The surface that this nanobody was modelled to cover, on bacterial flavoredoxin, was a patchwork of short stretches of strand, helix and loop. It mixed aliphatic side chains with small hydroxyl-bearing ones and carried an acidic patch near the start of the chain. Every structure and every effect on binding described here was computed, and is a plausible estimate rather than a measurement.

The target sequence: MTVDKIPDEAIVIRGGRNRPEDIERGFGTHPSGVTGISVESAIGLSIEQLAAKIPHGQIGVTSVGAVRASGGDVIRTSGRSPSHATLTGLTPQQISSLLTPTIANPAKAN

The starting nanobody: QVQLQESGGGLVQAGGSLRLSCAASGNSYDLPIMGWYRQAPGKEREFVAAIKFNGIANYADSVKGRFTISRDNAKNTVYLQMNSLKPEDTAVYYCASNGGSYWGQGTQVTVSS

The predicted pose of the binder on its target:
């Protein structure tokens, strides 16, 4: 009945440079009512698999455990993929600190 | 494939210290986040600490100020320095690549009062 809680070890990724101003521009409220930013999060997938539909050349990477340790949460929400989630409960600065420095998007190799 | 092997666990008195190591071997080009998790008997596995390739670390509130995670990228090894240990830190400690793709077998830490 309830969607299973995303475990702490799940990776969280978001496309782009993820500077505070980038995060602020992306803030919104998902149709489910959760306010924050869209991310991809799952277990059992590589970063390349999780980033497969992210068009950006750079991605930010963190963990659900780190988000929760900062006082936020990662909530499963519907989106463009089964891995879509919403990162909520943190300021743009806090989110940027978790997602930077970024790495090259491994799904964009070649 | 990546293989993770934890070491450094053991029995220690409350207030003591231990240093855990997690050596990564195999074809490991890109481990952007490595972490430590623990599971005590009868409880769910919980997050302890994580560290990115560039050394930025995050900690569970219960261990902040007492535990320090570090990594040596040249050796593909992640460390957890555990100070001021308490009986509630007793658990099996697992090293993992974040995302759950690779897990170690676990190392037991027992803190006696």
């Amino acid at each position: 009945m309830t969607v299973d809680k995303i475990p702490d070890e799940a990776i969280v990724i978001r496309g782009g440079r993820n500077r505070p101003e980038d995060i602020e521009r992306g803030f919104g409220t998902h149709p489910s009512g959760v306010t924050g930013i869209s991310v991809e999060s799952a277990i059992g997938l590589s970063i390349e698999q999780l980033a497969a539909k992210i068009p950006h050349g750079q991605i930010g990477v963190t963990s659900v455990g780190a988000v929760r340790a900062s006082g936020g949460d990662v909530i499963r929400t519907s989106g463009r993929s089964p891995s879509h989630a919403t990162l909520t409960g943190l300021t743009p600065q806090q989110i940027s600190s978790l997602l930077t420095p970024t790495i090259a998007n491994p799904a964009k190799a070649n | 494939q990546v293989q993770l092997q934890e070491s450094g666990g053991g029995l220690v008195q409350a207030g003591g210290s231990l240093r855990l190591s997690c050596a990564a071997s195999g074809n490991s080009y890109d481990l952007p986040i490595m972490g430590w998790y623990r599971q005590a008997p009868g409880k769910e596995r919980e997050f302890v600490a994580a560290i990115k390739f560039n050394g930025i670390a995050n900690y569970a509130d219960s261990v902040k100020g007492r535990f320090t995670i570090s990594r040596d990228n040249a050796k593909n090894t992640v460390y957890l320095q555990m100070n001021s240990l308490k009986p509630e830190d007793t658990a099996v400690y697992y090293c993992a690549s974040n995302g759950g793709s690779y897990w170690g077998q676990g190392t037991q830490v027992t803190v006696s009062s």

Residues are numbered sequentially along each chain, not by an antibody convention. On the target, the strands contributed I11, A42 and V61 to S63, and the helices I47, G65, A66, A69, S70 and S97 to L99. Loops supplied D8 to A10, I43 to L45 and T100 to I103. Each round applied one or two substitutions to the incumbent, the best design up to that point. The first incumbent was the starting nanobody, which could not be placed on the target with confidence.

## Round 1: S101R

S101R, in CDR3, probably left the binder holding the target less tightly. A small hydroxyl gave way to a long, positively charged side chain, but the complex was uncertain with either, so no particular contact could be blamed. S101 was kept.

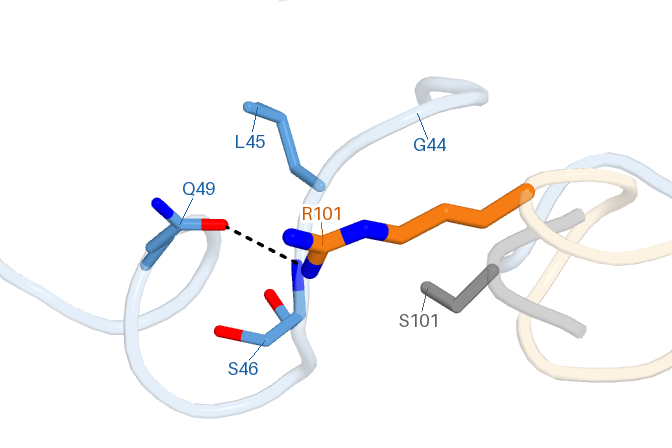
S101R near target G44, L45, S46 and Q49, with the old side chain in gray, the new one in orange and the target's residues in blue. These views use one predicted model apiece and draw its polar contacts as dashes; only those that persist from model to model count as bonds in the text.

## Round 2: K52R

The next substitution was K52R, in CDR2. Relative to the incumbent, predicted affinity was lowered. Arginine preserved the charge while replacing a compact amine with a broad, flat guanidinium group. Neither design settled into a reliable position, which left the loss unexplained.

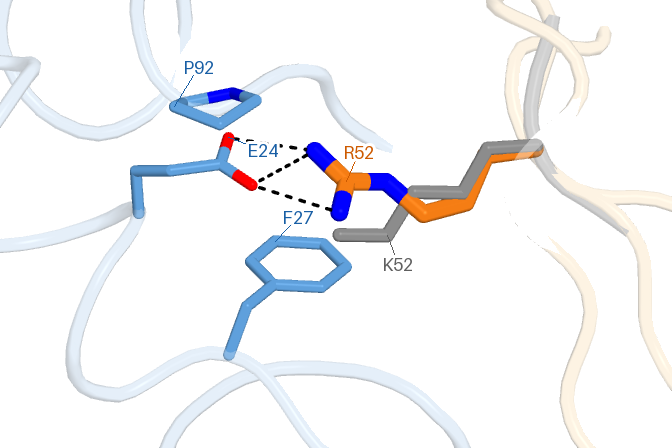
K52R, with the old binder laid onto the new pose and target E24, F27 and P92 drawn.

## Round 3: K52A

Predicted binding, given K52A, dropped. Alanine removed both the charge and the reach of the lysine, and the binding mode remained unresolved. Having outperformed a larger and a smaller replacement, K52 stayed.

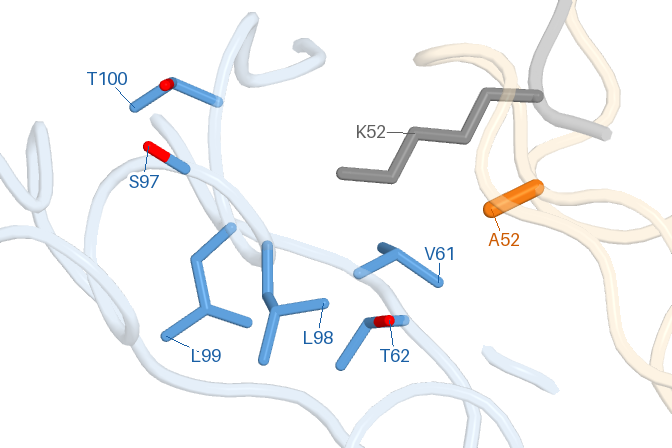
K52A beside target V61, T62 and S97 to T100.

## Round 4: G100H

G100H probably weakened the binder's hold on the target. Histidine added a ring to CDR3 and would have restricted a backbone that glycine left flexible. With no trustworthy complex before or after, the cause could not be located, and the glycine was retained.

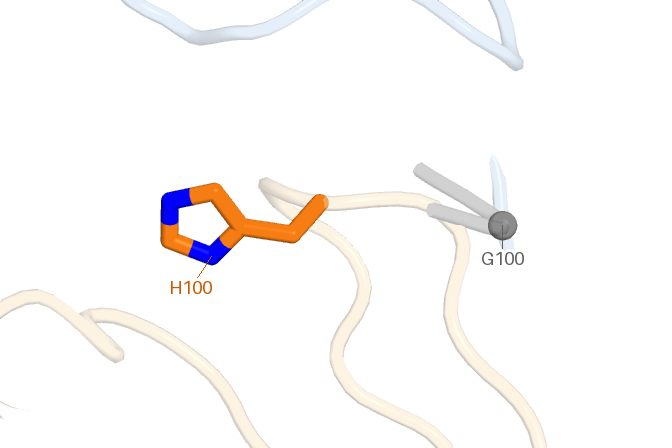
G100H, with the old binder laid onto the new pose and no target residue close enough to be drawn.

## Round 5: P32K+I56T

This round paired substitutions in CDR1 and CDR2, P32K+I56T, and computed affinity fell below the incumbent's. Both traded a nonpolar side chain for a more polar one, and the first also released the backbone constraint of proline. The placement was still uncertain and the two effects could not be separated, so the starting design stood.

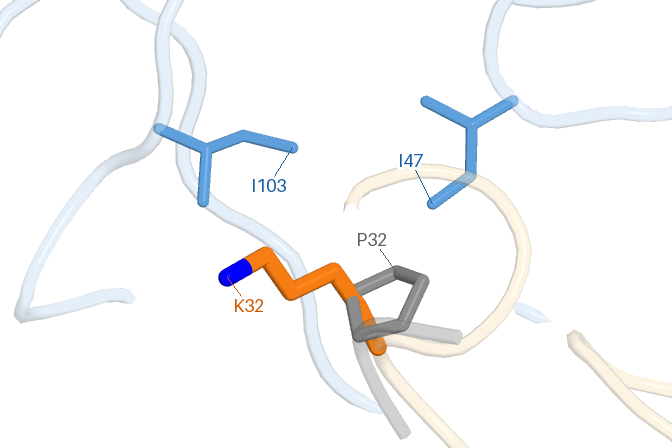
The P32K substitution, shown with target I47 and I103.

## Round 6: N58F

With N58F, in CDR2, predicted binding rose. The asparagine design had offered no dependable interface, whereas the phenylalanine rested against target A66 and L98 in a defined complex. These helical residues presented a nonpolar patch, better suited to an aromatic ring than to an amide that needs hydrogen-bond partners. Covering that patch plausibly anchored the binder, and N58F was carried forward.

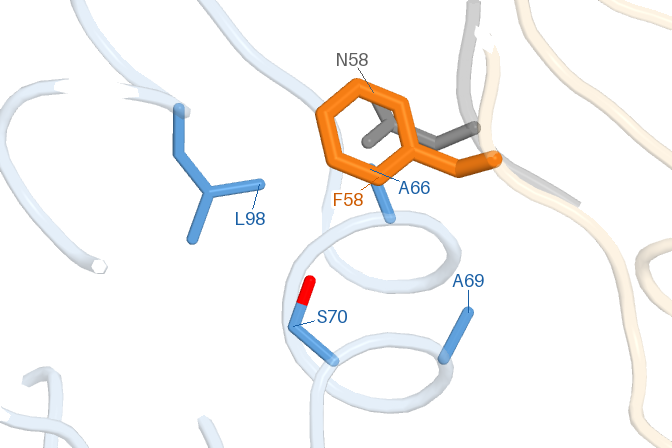
N58F among target A66, A69, S70 and L98.

## Round 7: G100L

G100L, in CDR3, probably made the binder grip less tightly. In the incumbent, G100 formed a main-chain hydrogen bond with the backbone of target E9; with leucine, the complex lost its definition. Such a bond requires two chains to approach closely, which a bulky side chain may have hindered. G100 remained.

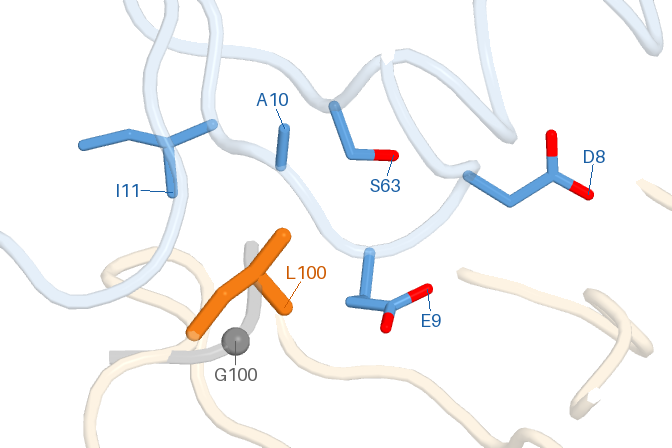
G100L beside target D8 to I11 and S63.

## Round 8: N98Y

N98Y was also a CDR3 substitution, and it lowered predicted affinity sharply. Binder N98 had lain against target I11 and I47, but the tyrosine variant could no longer be positioned reliably. Although those neighbours were hydrophobic, the space beside them was apparently too small for an aromatic ring. The substitution was discarded.

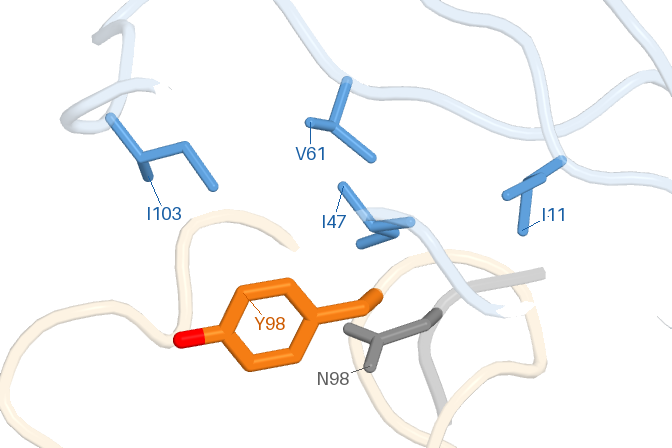
N98Y with target I11, I47, V61 and I103.

## Round 9: A50D+N98A

Predicted binding, given A50D+N98A in CDR2 and CDR3, rose greatly. Binder A50 had made no consistent contact, while D50 formed a hydrogen bond with target S63, whose hydroxyl was a natural partner for a carboxylate. Binder A98 kept the contact with target I11 and gave up the one with I47. A methyl group may have fitted this nonpolar spot more comfortably than an amide or a ring.

The surrounding interface shifted as well. The binder's framework residue R45 gained a salt bridge with target E9, and binder I33 took over from P32 against target V61. Binder K52 exchanged a hydrogen bond to the target backbone at S97 for one at V61, and binder N54 eased away from target P101. Neither substitution was tested alone, so the credit belonged to the pair, and both entered the incumbent.

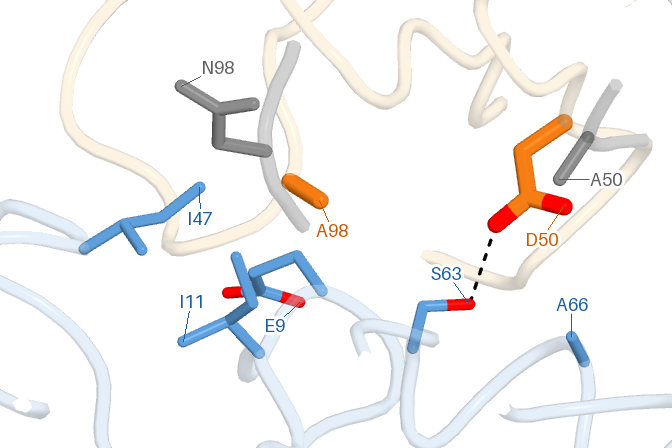
A50D+N98A with target E9, I11, I47, S63 and A66.

## Round 10: I33Q+G100N

I33Q+G100N, in CDR1 and CDR3, probably loosened binding. Binder I33 had covered target V61 and T62, and glutamine kept only T62. At position 100, a faint contact with target E9 became equally faint ones with S46 and I47. Binder N54 returned to target P101, but the salt bridge between binder R45 and target E9 disappeared. Poorer nonpolar coverage and a displaced CDR3 were both possible causes, and neither substitution was kept.

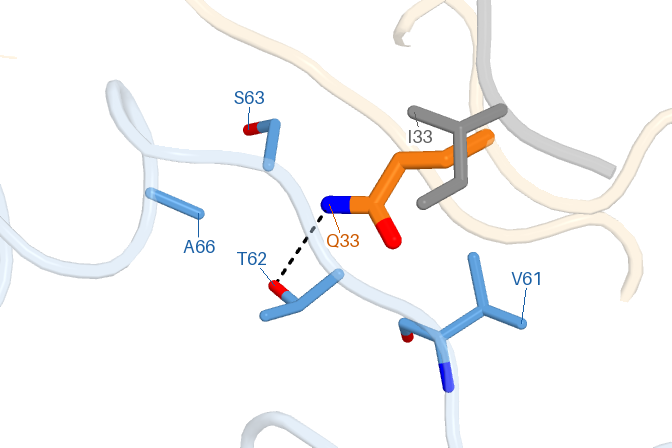
The I33Q substitution beside target V61, T62, S63 and A66.

## Round 11: I33V

Position 33 was then changed alone, by I33V. Against the incumbent, modelled affinity was lowered. Valine, shorter by one carbon, only grazed target V61 and no longer reached T62, and renewed contact between binder N54 and target P101 did not compensate. Hydrophobicity alone seemed insufficient without the length to meet the strand, so I33 stayed.

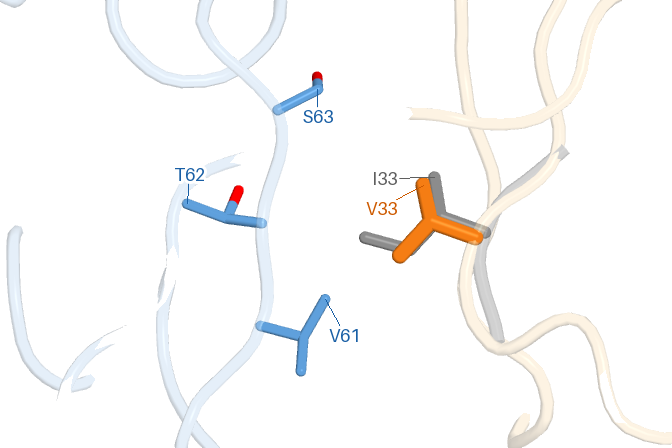
I33V facing target V61, T62 and S63.

## Round 12: K52Y

Under K52Y, in CDR2, predicted binding dropped steeply. The lysine had been hydrogen-bonded to the target backbone at V61 and L98, and with tyrosine no credible complex remained. A lysine amine, on its slender chain, can donate to several carbonyl oxygens at once, which a rigid ring with one hydroxyl could hardly reproduce. K52 was retained.

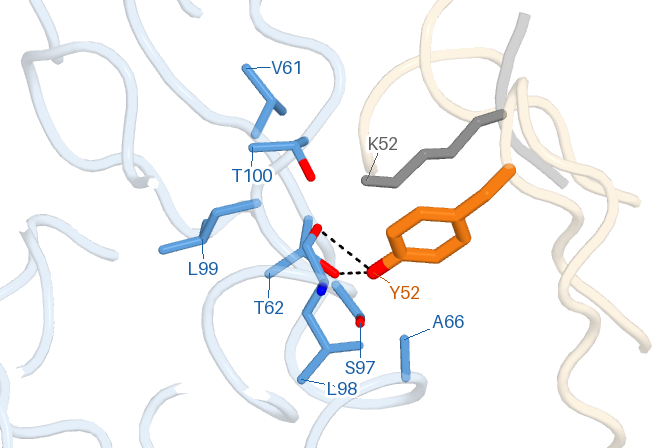
K52Y among target V61, T62, A66 and S97 to T100.

## Round 13: D50A+K52L

D50A+K52L, both in CDR2, probably left the binder bound far less tightly. The pair removed the groups that had hydrogen-bonded to target S63 and to the target backbone at V61 and L98, and the binding mode became uncertain. The nonpolar replacements could satisfy none of those partners, though each one's share of the loss was unknown. The incumbent was unchanged.

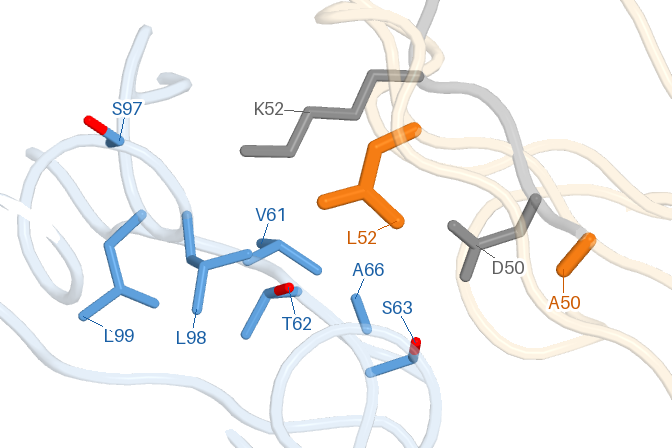
D50A+K52L with target V61 to S63, A66 and S97 to L99.

## Round 14: G99R

G99R returned to CDR3, and the affinity expected of this variant was lower than the incumbent's. Binder G99 had made backbone-to-backbone hydrogen bonds with target E9 and G44. Arginine lost them and merely brushed target I11, L45 and S46. The salt bridge from binder R45 to target E9 also went, although binder N54 regained target P101. The added side chain presumably held the loop away from its partners, and it was not adopted.

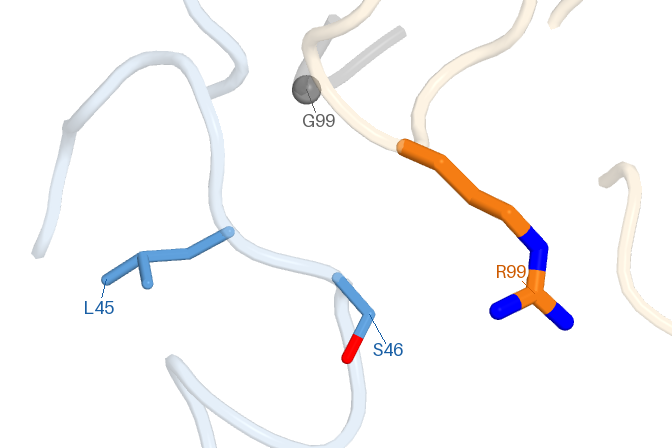
G99R, with the old binder laid onto the new pose and target L45 and S46 drawn.

## Round 15: G99K

Computed binding, given G99K at the same position, fell heavily. The glycine's backbone hydrogen bonds and the binder R45 salt bridge were again lost, leaving the lysine only a marginal contact with target I11. A positive charge near target E9 was apparently no substitute for close approach of the main chain. The contacts did not clearly explain why lysine fared worse than arginine. G99 stayed.

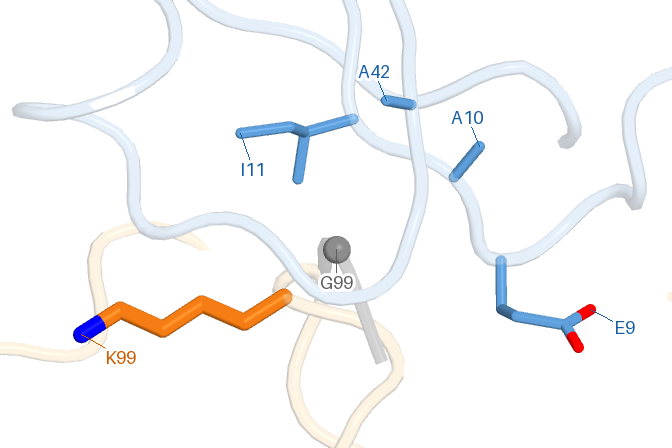
G99K near target E9, A10, I11 and A42.

## Round 16: I33F+S101T

I33F+S101T, in CDR1 and CDR3, probably weakened binding a great deal. Phenylalanine kept the isoleucine's contacts with target V61 and T62 and added I11 and S63, while binder P32 regained V61. Threonine skimmed target G44 and L45 just as serine had. The contacts therefore revealed no obvious defect. The ring may have crowded the strands, but the threonine could not be excluded as a cause, and both were dropped.

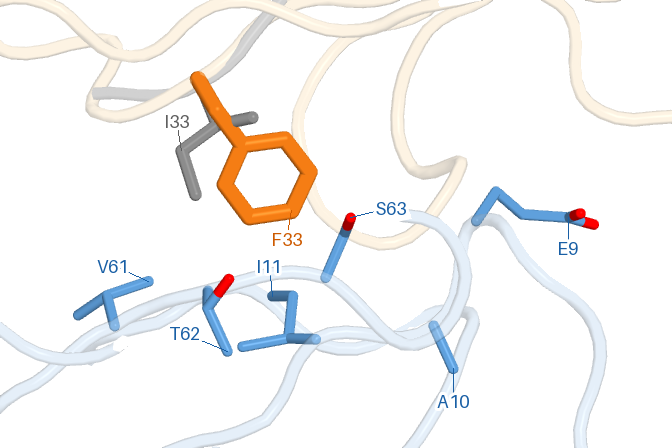
The I33F substitution with target E9 to I11 and V61 to S63.

## Round 17: N54Q

The next substitution was N54Q, in CDR2. Relative to the incumbent, predicted affinity was raised. Asparagine had lightly touched target P101, and glutamine, with the same amide on a longer chain, extended to T102 and I103 as well. The extra reach may have helped, though such slight contacts were only a partial explanation. N54Q was carried forward.

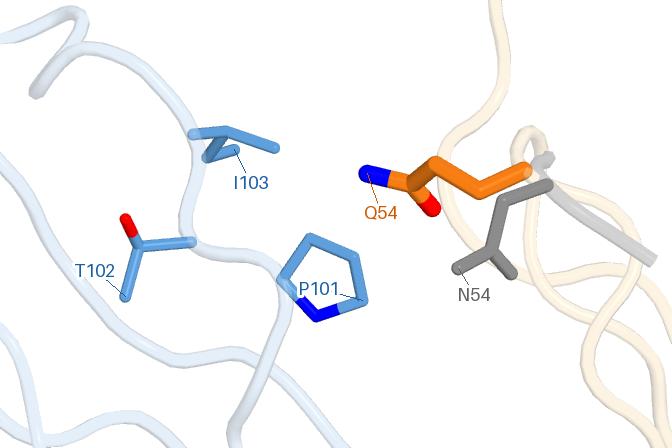
N54Q alongside target P101, T102 and I103.

## Round 18: K52G+G99I

With K52G+G99I, in CDR2 and CDR3, predicted binding dropped sharply. In the incumbent, K52 was hydrogen-bonded to the target backbone at V61, L98 and T100, and G99 to that at E9 and G44. Removing the amine and adding a branched side chain left no reliable complex. Earlier single substitutions at both positions had been unfavorable, so either change could have contributed, and neither was kept.

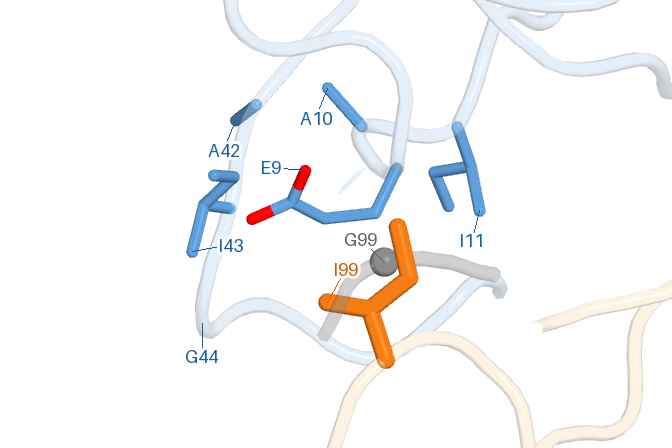
The G99I substitution with target E9 to I11 and A42 to G44.

## The resulting design

The best design overall was the one from round 17, carrying A50D+N54Q+N58F+N98A. It was predicted to bind far better than the starting nanobody, through a confidently modelled interface.

Its sequence: QVQLQESGGGLVQAGGSLRLSCAASGNSYDLPIMGWYRQAPGKEREFVADIKFQGIAFYADSVKGRFTISRDNAKNTVYLQMNSLKPEDTAVYYCASAGGSYWGQGTQVTVSS

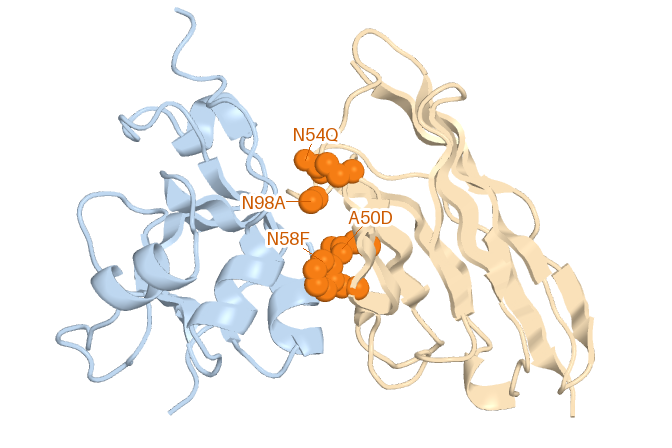
The whole final complex, with the target in pale blue, the binder in pale orange and the side chains that differ from the start as orange spheres.

The predictions favored a binder that satisfied the target's exposed backbone. Lysine at binder position 52 served the main chain of target V61, L98 and T100, and glycine at 99 allowed CDR3 to bond with that of E9 and G44. Aspartate at 50, facing target S63, was favored together with alanine at 98, against target I11. Nonpolar contacts called for matched sizes: phenylalanine at binder 58 over target A66 and L98, and isoleucine at 33 over target V61 and T62. At the margin, glutamine at 54 was preferred to asparagine.

Other contacts appeared in the model but were not tested individually. Binder P32 met target I47, and binder I56 met target P101. The framework engaged the acidic patch, with binder R45 forming its salt bridge to target E9 and binder Y37, F47 and W103 gathered around target D8 and E9.

The predictions argued against replacing binder K52, even with arginine, and against adding side chains at G99 or G100, a large ring at 98 or a shorter residue at 33. Phenylalanine at 33 was also suspect, though tested only in a pair. Overall, they favored a compact CDR3 and a close fit over added bulk or positive charge.